# Mutations at the interface between a minibinder and a HIT domain-containing protein

The binder covered a surface of the target, a HIT domain-containing protein, where a hydrophobic helical face lay beside an exposed strand edge. The first helix of the 67-residue minibinder rested on that face, and its first strand paired with the edge through backbone hydrogen bonds.

Target sequence: MKINNCVFCDIHKLNNIFISENKNCFSILSNPSLTYGHSLVIPKRHIEKINELKEEEIISIFSEIIKLQEIILKKFKGCDIRQNYRPFIKDDYYKVSHLHFHLIPRKNEDELYQKSMIHEKTIFKFLHSEELNSIKEDIYGPTN

Starting binder sequence: MSKKLKKILRDIFRFLIEFDKKYGDEDTEVQFTISYSEGRYYVDFYLSGLSDEEEREAFKELEKLFK

Backbone model:
Amino acid sequence: MKINNCVFCDIHKLNNIFISENKNCFSILSNPSLTYGHSLVIPKRHIEKINELKEEEIISIFSEIIKLQEIILKKFKGCDIRQNYRPFIKDDYYKVSHLHFHLIPRKNEDELYQKSMIHEKTIFKFLHSEELNSIKEDIYGPTN
Amino acid sequence: MSKKLKKILRDIFRFLIEFDKKYGDEDTEVQFTISYSEGRYYVDFYLSGLSDEEEREAFKELEKLFK
Repeated sequence: MKINNCVFCDIHKLNNIFISENKNCFSILSNPSLTYGHSLVIPKRHIEKINELKEEEIISIFSEIIKLQEIILKKFKGCDIRQNYRPFIKDDYYKVSHLHFHLIPRKNEDELYQKSMIHEKTIFKFLHSEELNSIKEDIYGPTN
Repeated sequence: MSKKLKKILRDIFRFLIEFDKKYGDEDTEVQFTISYSEGRYYVDFYLSGLSDEEEREAFKELEKLFK
């Protein structure tokens, strides 16, 4: 089911940050971003709760997460995989109810390490299209 | 490496499914973070909106999964 006003329900509107897709999910760069190369894995169907996932959707999500982590680890020493599971809290500016999983490339002493998880809203950066295209090519381009 | 990550993800999803069954009508949340660095995986959880007893029970389940 697609939901009007959900930023993840129409993959065609996300083309400029799009990384890849498989049968039941897709991946994009996150904007706003916590670290260089912050990426998201998102089911194609609008799903808000884990128990709504079909088995084949779970397989697709795991497969895409593993794929992206392997690519990220070619260029970064670390990678966090995070999910904020809050199915009953209403959306705000930085929160989307459509289920998604974060992949967060990590470096020693990055800004996220230095500023504490409690104040992450102050670390998020909105990126311009040129920056997003550059990051996408750097991490996920064909030379990798 | 991918076998370890797949197992961790599977165990977390099992936990989240049970979490929905028990607390799905409450104003609750779970954050998990799987950190990979230098060949090792670390898993961390943050739980919010549970009573003290509910939180203790939830962390007991997590300890069983990740010990």

All structures and effects on binding were computed, and none was tested experimentally. Each round mutated the current lead, meaning the best binder so far, and was compared with it.

## The first helix and the flanking loops

Round 1 introduced F13P/D27A/Y36F/Y41L. Binder Phe13 had sat among target Ile50, Leu53, Ile58, Phe62 and Phe101, and Asp27 had grazed target Ile89. Binder Tyr36 had contacted target Leu73 and Cys79, and Tyr41 had hydrogen-bonded to target Gln69. With these mutations in place, the binder was predicted to bind far worse. No reliable pose emerged. Proline probably both distorted the helix and vacated a hydrophobic pocket, although its effect was not isolated.

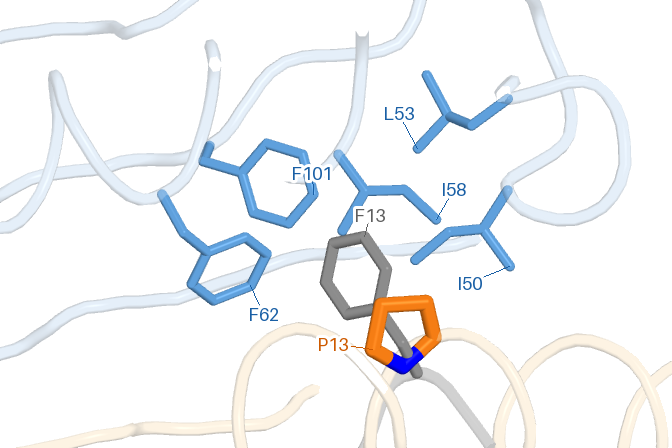
F13P beside target Ile50, Leu53, Ile58, Phe62 and Phe101, with the old side chain gray, the new one orange and the target residues blue. Here and below, any dashes link polar atoms that lie close in one sampled model; the description keeps to bonds found in a majority of the models.

Round 2 tested K6Y/E26P. Binder Lys6 had only brushed target Phe62 and Ile66, and loop residue Glu26 had scarcely reached target Phe88. For this pair, predicted binding was higher, and the variant became the current lead. Tyr6 packed against both helical residues, while the Pro26 backbone hydrogen-bonded to target Phe88. An aromatic ring likely suited the nonpolar patch better than lysine, and proline may have steadied the loop.

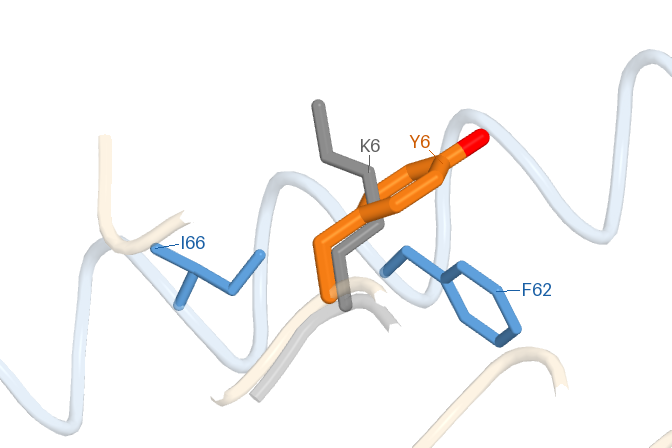
K6Y with target Phe62 and Ile66.

Round 3 combined L9Q/F13W/V30I/Y36W. Binder Leu9 had lain against target Phe62 and Ile65, beside the Phe13 pocket, while Val30 and Tyr36 had paired with the backbone of target Tyr85 and Cys79. Modeled binding strength seemed far lower than for the current lead. The binder could not be placed with confidence. A polar amide among hydrocarbons and an oversized ring in the pocket were both plausible causes.

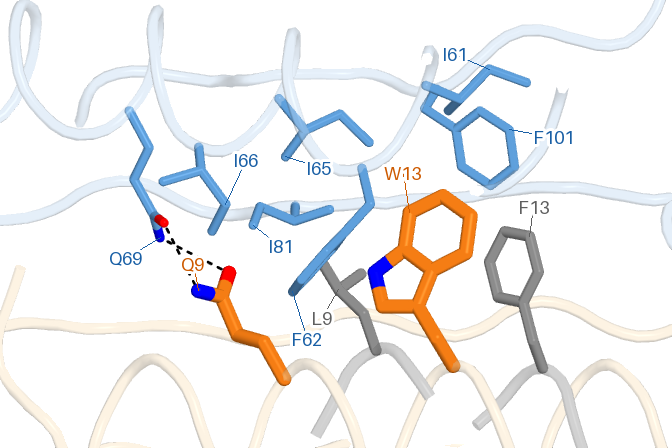
L9Q/F13W with target residues including Phe62, Ile65 and Phe101.

Round 4 made S2A/R10L. The backbone of binder Ser2 had hydrogen-bonded to target Glu70, and Arg10 had lightly touched target Phe62. The mutations left predicted binding essentially as it was and were not kept. Ala2 lost the hydrogen bond, whereas Leu10 settled against target Phe62, so a small loss and a small gain may have cancelled.

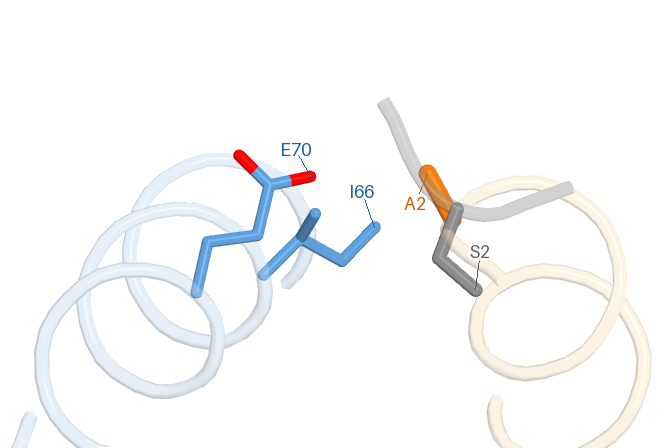
S2A with target Ile66 and Glu70.

## The paired strand and the hydrophobic face

Round 5 introduced I17M/E29L/V30T/Q31H. Binder Ile17 had contacted target Ile50 and Asn51. Along the binder strand, Glu29 had formed a salt bridge with target Arg86, and Val30 and Gln31 had hydrogen-bonded to target Tyr85 and Asn84. So mutated, the modeled binder plausibly bound about as well, and the current lead stood. Both hydrogen bonds survived. Leu29 gave up the salt bridge, perhaps offset by Met17 reaching target Ile58 and binder Asp20 pairing with target Lys49.

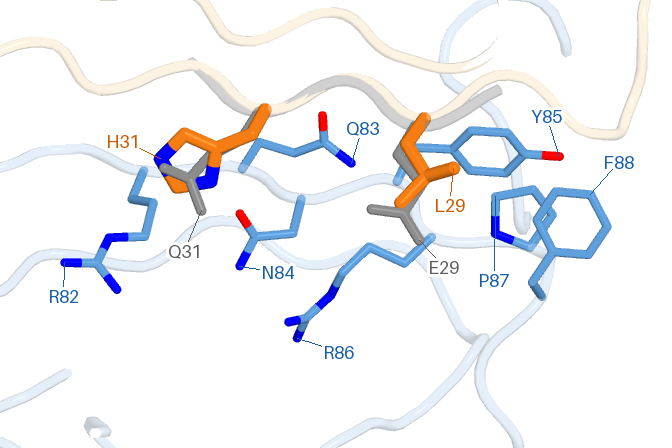
E29L/Q31H along the target segment from Arg82 to Phe88.

Round 6 tested F13Y/E29D/Q31A/F32L. Binder Phe13 and Phe32 had both pressed on target Phe101, Glu29 had paired with target Arg86, and Gln31 had contacted target Arg82 and Asn84. For this set, computed binding was much lower. Neither Tyr13 nor Leu32 reached target Phe101, and Tyr13 also lost target Phe62. The shorter Asp29 and Ala31 dropped the salt bridge and hydrogen bond. Poorer core packing, including a hydroxyl in nonpolar surroundings, probably contributed.

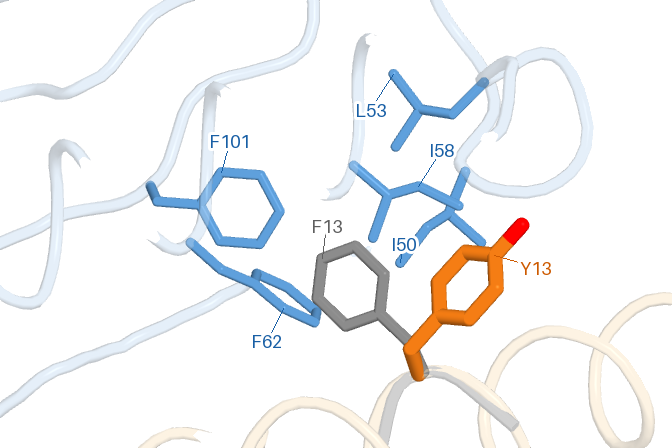
F13Y with target Ile50, Leu53, Ile58, Phe62 and Phe101.

Round 7 made L5K/F13R. Binder Leu5 had nestled against target Ile66, Gln69 and Ile81, and Phe13 had filled its pocket. The variant's predicted binding strength fell far below that of the current lead. No dependable complex was obtained, presumably because both mutations put charges where burial would strip them of water.

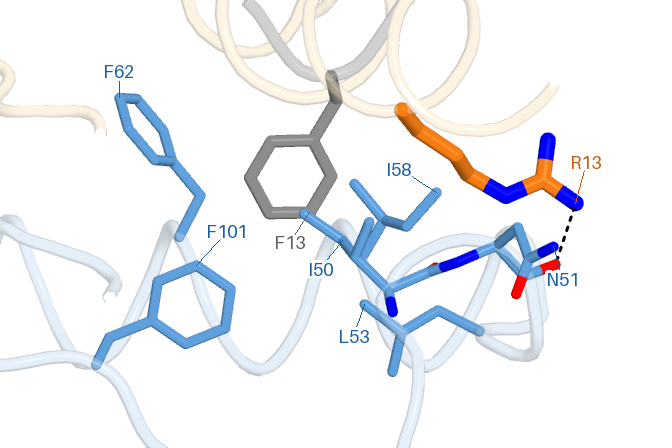
F13R with target residues including Ile50, Ile58, Phe62 and Phe101.

Round 8 examined T33M/S37Q. Binder Thr33 had rested on target Asp80, and Ser37 had skimmed target Lys77. In effect, the pair left expected binding unchanged, and it was not carried forward. Met33 extended to target Arg82 as binder Gln31 lost that contact, and Gln37 stayed peripheral. One contact appeared simply to have replaced another.

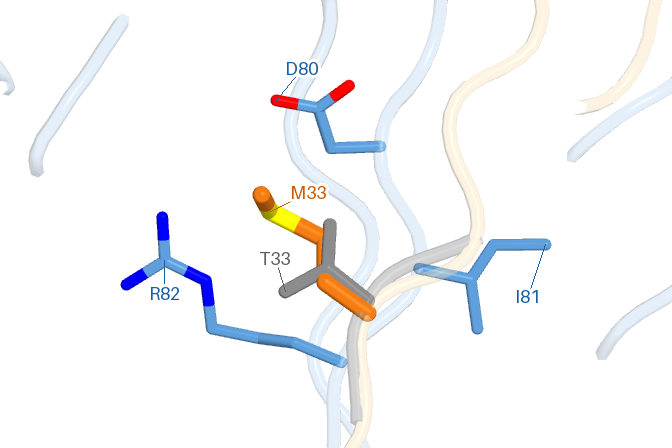
T33M with target Asp80, Ile81 and Arg82.

Round 9 introduced Y6L/Q31S. Binder Tyr6 had covered target Phe62 and Ile66, while Gln31 had touched target Arg82 and hydrogen-bonded to target Asn84. With both in place, the binder was predicted to bind about the same, so the current lead remained. Leu6 kept both hydrophobic partners, and Ser31 kept the hydrogen bond without reaching target Arg82. This suggested that nonpolar surface mattered more than aromaticity at binder position 6.

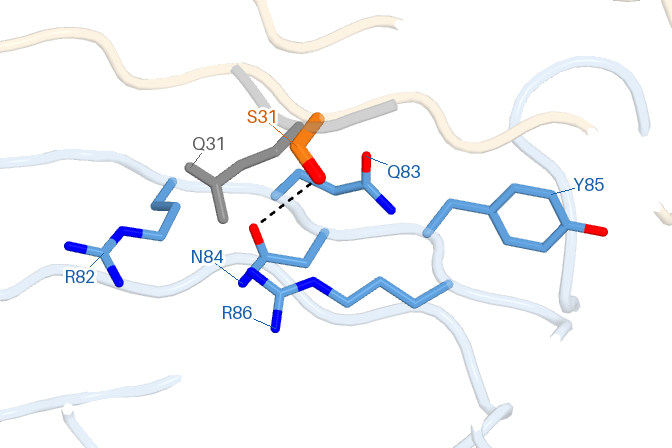
Q31S along the target segment from Arg82 to Arg86.

Round 10 tested L9E/F32M. Binder Leu9 had contacted target Phe62 and Ile65, and the Phe32 ring had lain on target Gln83 and Phe101. For this pair, modeled binding was far lower. Glu9 hydrogen-bonded to target Gln69 but left target Ile65, and Met32 retained only its backbone bond. Binder Leu5 and Phe13 also lost some packing. New contacts, including a salt bridge from binder Arg14 to target Glu55, apparently could not repay the disturbed core.

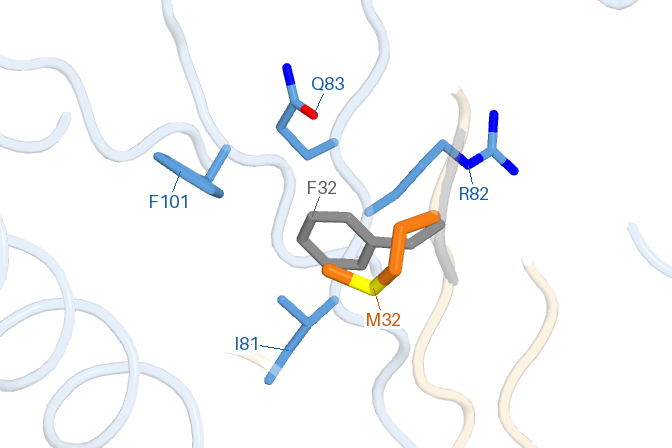
F32M with target Ile81, Arg82, Gln83 and Phe101.

Round 11 made I34K/Y36S. Binder Ile34 and Tyr36 had packed against target Ile81 and Leu73, respectively, while pairing with the backbone of target Ile81 and Cys79. Computed binding seemed much weaker than for the current lead, and no well-defined pose was found. Lysine and serine can make the same backbone bonds, so the pairing probably also depended on hydrophobic side chains.

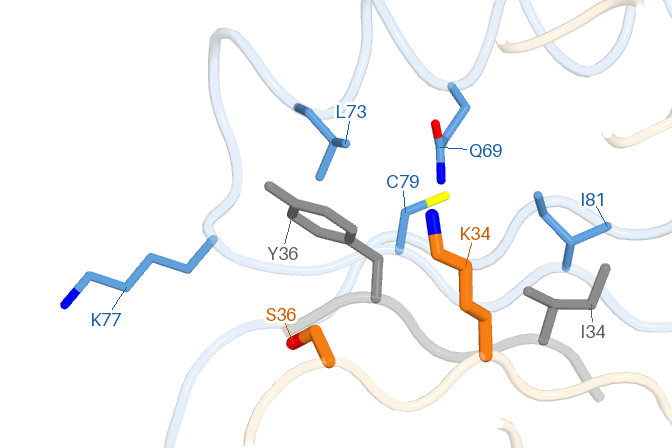
I34K/Y36S laid onto the earlier design's pose, with target residues including Leu73, Cys79 and Ile81.

## The rim and center of the interface

Round 12 combined R10W/D27Y/Q31N/E38D. Binder Arg10 and Asp27 had made glancing contact with target Phe62 and Phe88, respectively. Binder Gln31 had engaged target Arg82 and Asn84, and Glu38 had lacked a consistent partner. Together, the mutations boosted predicted binding, and the variant became the current lead.

Trp10 lay across target Ile58 and Phe62, while Tyr27 and Asp38 made only faint contacts and Asn31 touched target Asn84 without a hydrogen bond. Binder Asp20 and Asp25 gained salt bridges to target Lys49, and Val30 packed against target Tyr85. The broad indole and the charge pairs may both have helped, but their shares could not be separated.

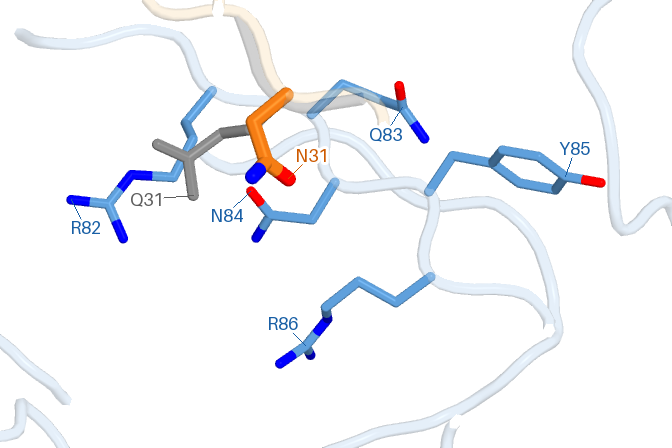
Q31N along the target segment from Arg82 to Arg86.

Round 13 introduced S2T/L5E/F13M/L16I. Binder Ser2 had brushed target Ile66 and Glu70, Leu5 had contacted target Ile66 and Ile81, and Phe13 and Leu16 had shared target Ile50. With these mutations, the binder was expected to bind worse. Thr2 and Glu5 had no lasting contacts, Ile16 scarcely reached target Ile50, and Met13 packed only against target Phe62 and Ile65. The backbone bond from binder Val30 to target Tyr85 also disappeared. The helix had probably lost hydrophobic anchoring at several turns.

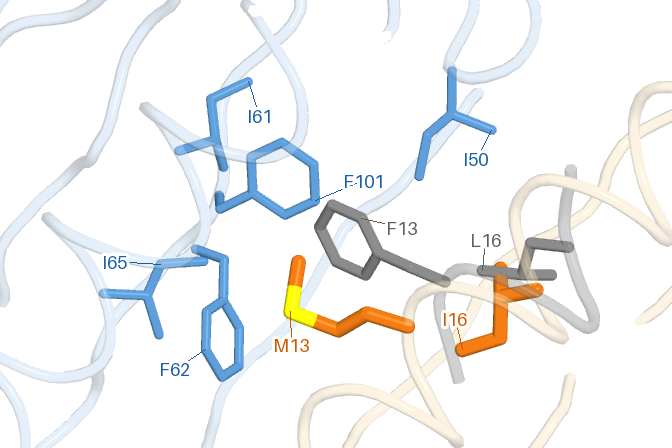
F13M/L16I with target residues including Ile50, Phe62 and Ile65, the old binder laid onto the new pose.

Round 14 tested V30Y/F32L/I34P/D38N. Binder Val30, Phe32 and Ile34 had paired with target Tyr85, Gln83 and Ile81, and Asp38 had grazed target Lys77. For this set, predicted binding was far lower. Backbone pairing persisted, but Leu32 lost its packing on target Gln83 and Phe101, and binder Leu5 and Tyr6 shed hydrophobic contacts. Loss of the ring was again a likely factor, and proline, which lacks an amide hydrogen, may have weakened the strand.

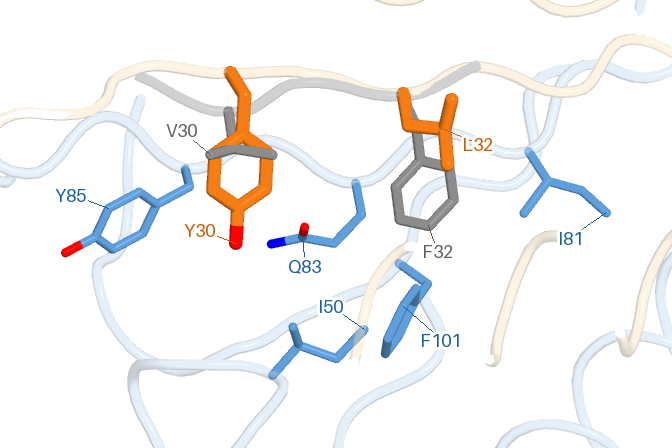
V30Y/F32L with target Ile50, Ile81, Gln83, Tyr85 and Phe101.

Round 15 made S2T/Y6K/L9E/E29G. Binder Ser2 had lain at the margin near target Glu70, Tyr6 and Leu9 had shared target Phe62, and Glu29 had rested on target Arg86. Modeled binding strength appeared lower than for the current lead. The binder shifted, with Lys6 forming a salt bridge to target Glu70 and Glu9 a hydrogen bond to target Gln69, while Thr2 and Gly29 touched little or nothing. Binder Leu5 left target Ile66 and Ile81, and Phe13 left target Ile50. Polar bonds seemed a poor exchange for this packing.

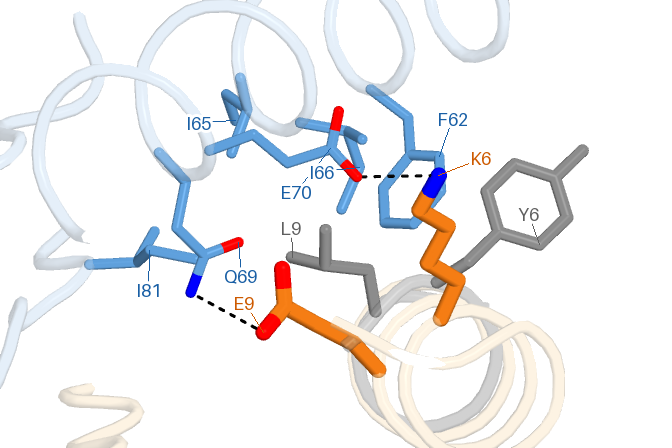
Y6K/L9E with target residues including Phe62, Gln69 and Glu70, the old binder laid onto the new pose.

Round 16 combined F13L/D20N/E29Q/T33Y. Binder Phe13 had reached target Phe101, Asp20 had bonded to target Lys49 and Asn51, and Glu29 and Thr33 had touched target Arg86 and Asp80. The mutations sharply reduced predicted binding. Leu13 stayed in the pocket but fell short of target Phe101, and both salt bridges to target Lys49 vanished. Gln29 kept its contact, and Tyr33 moved to target Arg82 and Asn84. An underfilled pocket and lost charge pairing were the likeliest explanations.

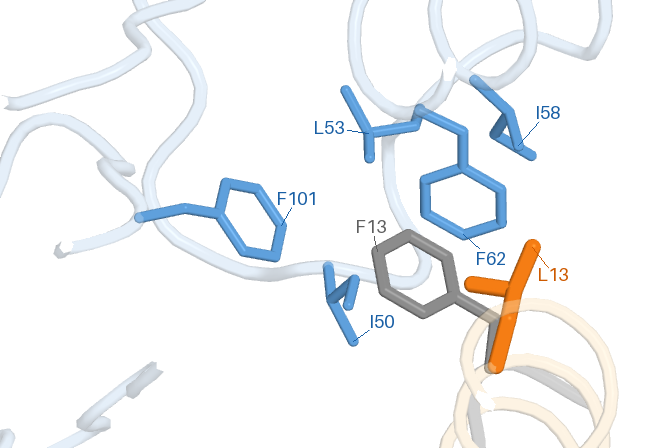
F13L with target Ile50, Leu53, Ile58, Phe62 and Phe101.

## The whole interface

The best design came from round 12 and carried K6Y/R10W/E26P/D27Y/Q31N/E38D. It was predicted to bind better than the starting design, with a well-defined interface.

Final binder sequence: MSKKLYKILWDIFRFLIEFDKKYGDPYTEVNFTISYSDGRYYVDFYLSGLSDEEEREAFKELEKLFK

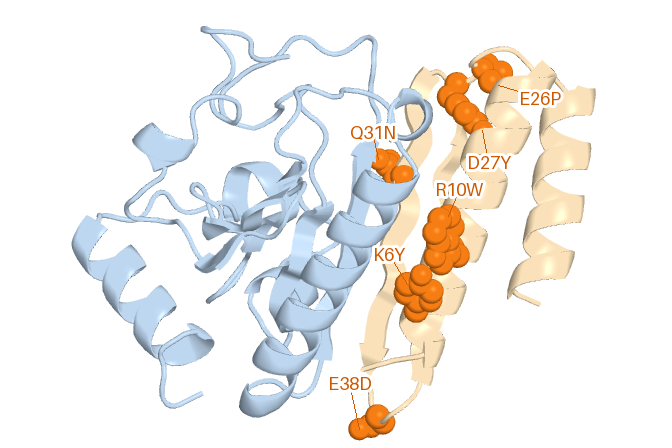
The final complex, with the target pale blue, the binder pale orange and side chains that differ from the start as orange spheres.

The predictions favored a hydrophobic core built on binder Phe13 and Phe32, both reaching target Phe101. Every variant that replaced either fared worse, although each also carried other mutations. Favored designs kept leucines at binder positions 5 and 9, and an intact strand pairing through Val30, Phe32, Ile34 and Tyr36, backed by nonpolar packing.

Around this core, the predictions favored large, mostly nonpolar side chains at binder positions 6 and 10, covering target Ile58, Phe62 and Ile66, and acidic ones at binder positions 20 and 25, beside target Lys49. Binder positions 29, 31, 33 and 37 tolerated some variation. The models disfavored variants with charges at binder positions 5, 9, 13 or 34, proline within the helix or paired strand, or new polar bonds gained at the expense of hydrophobic packing.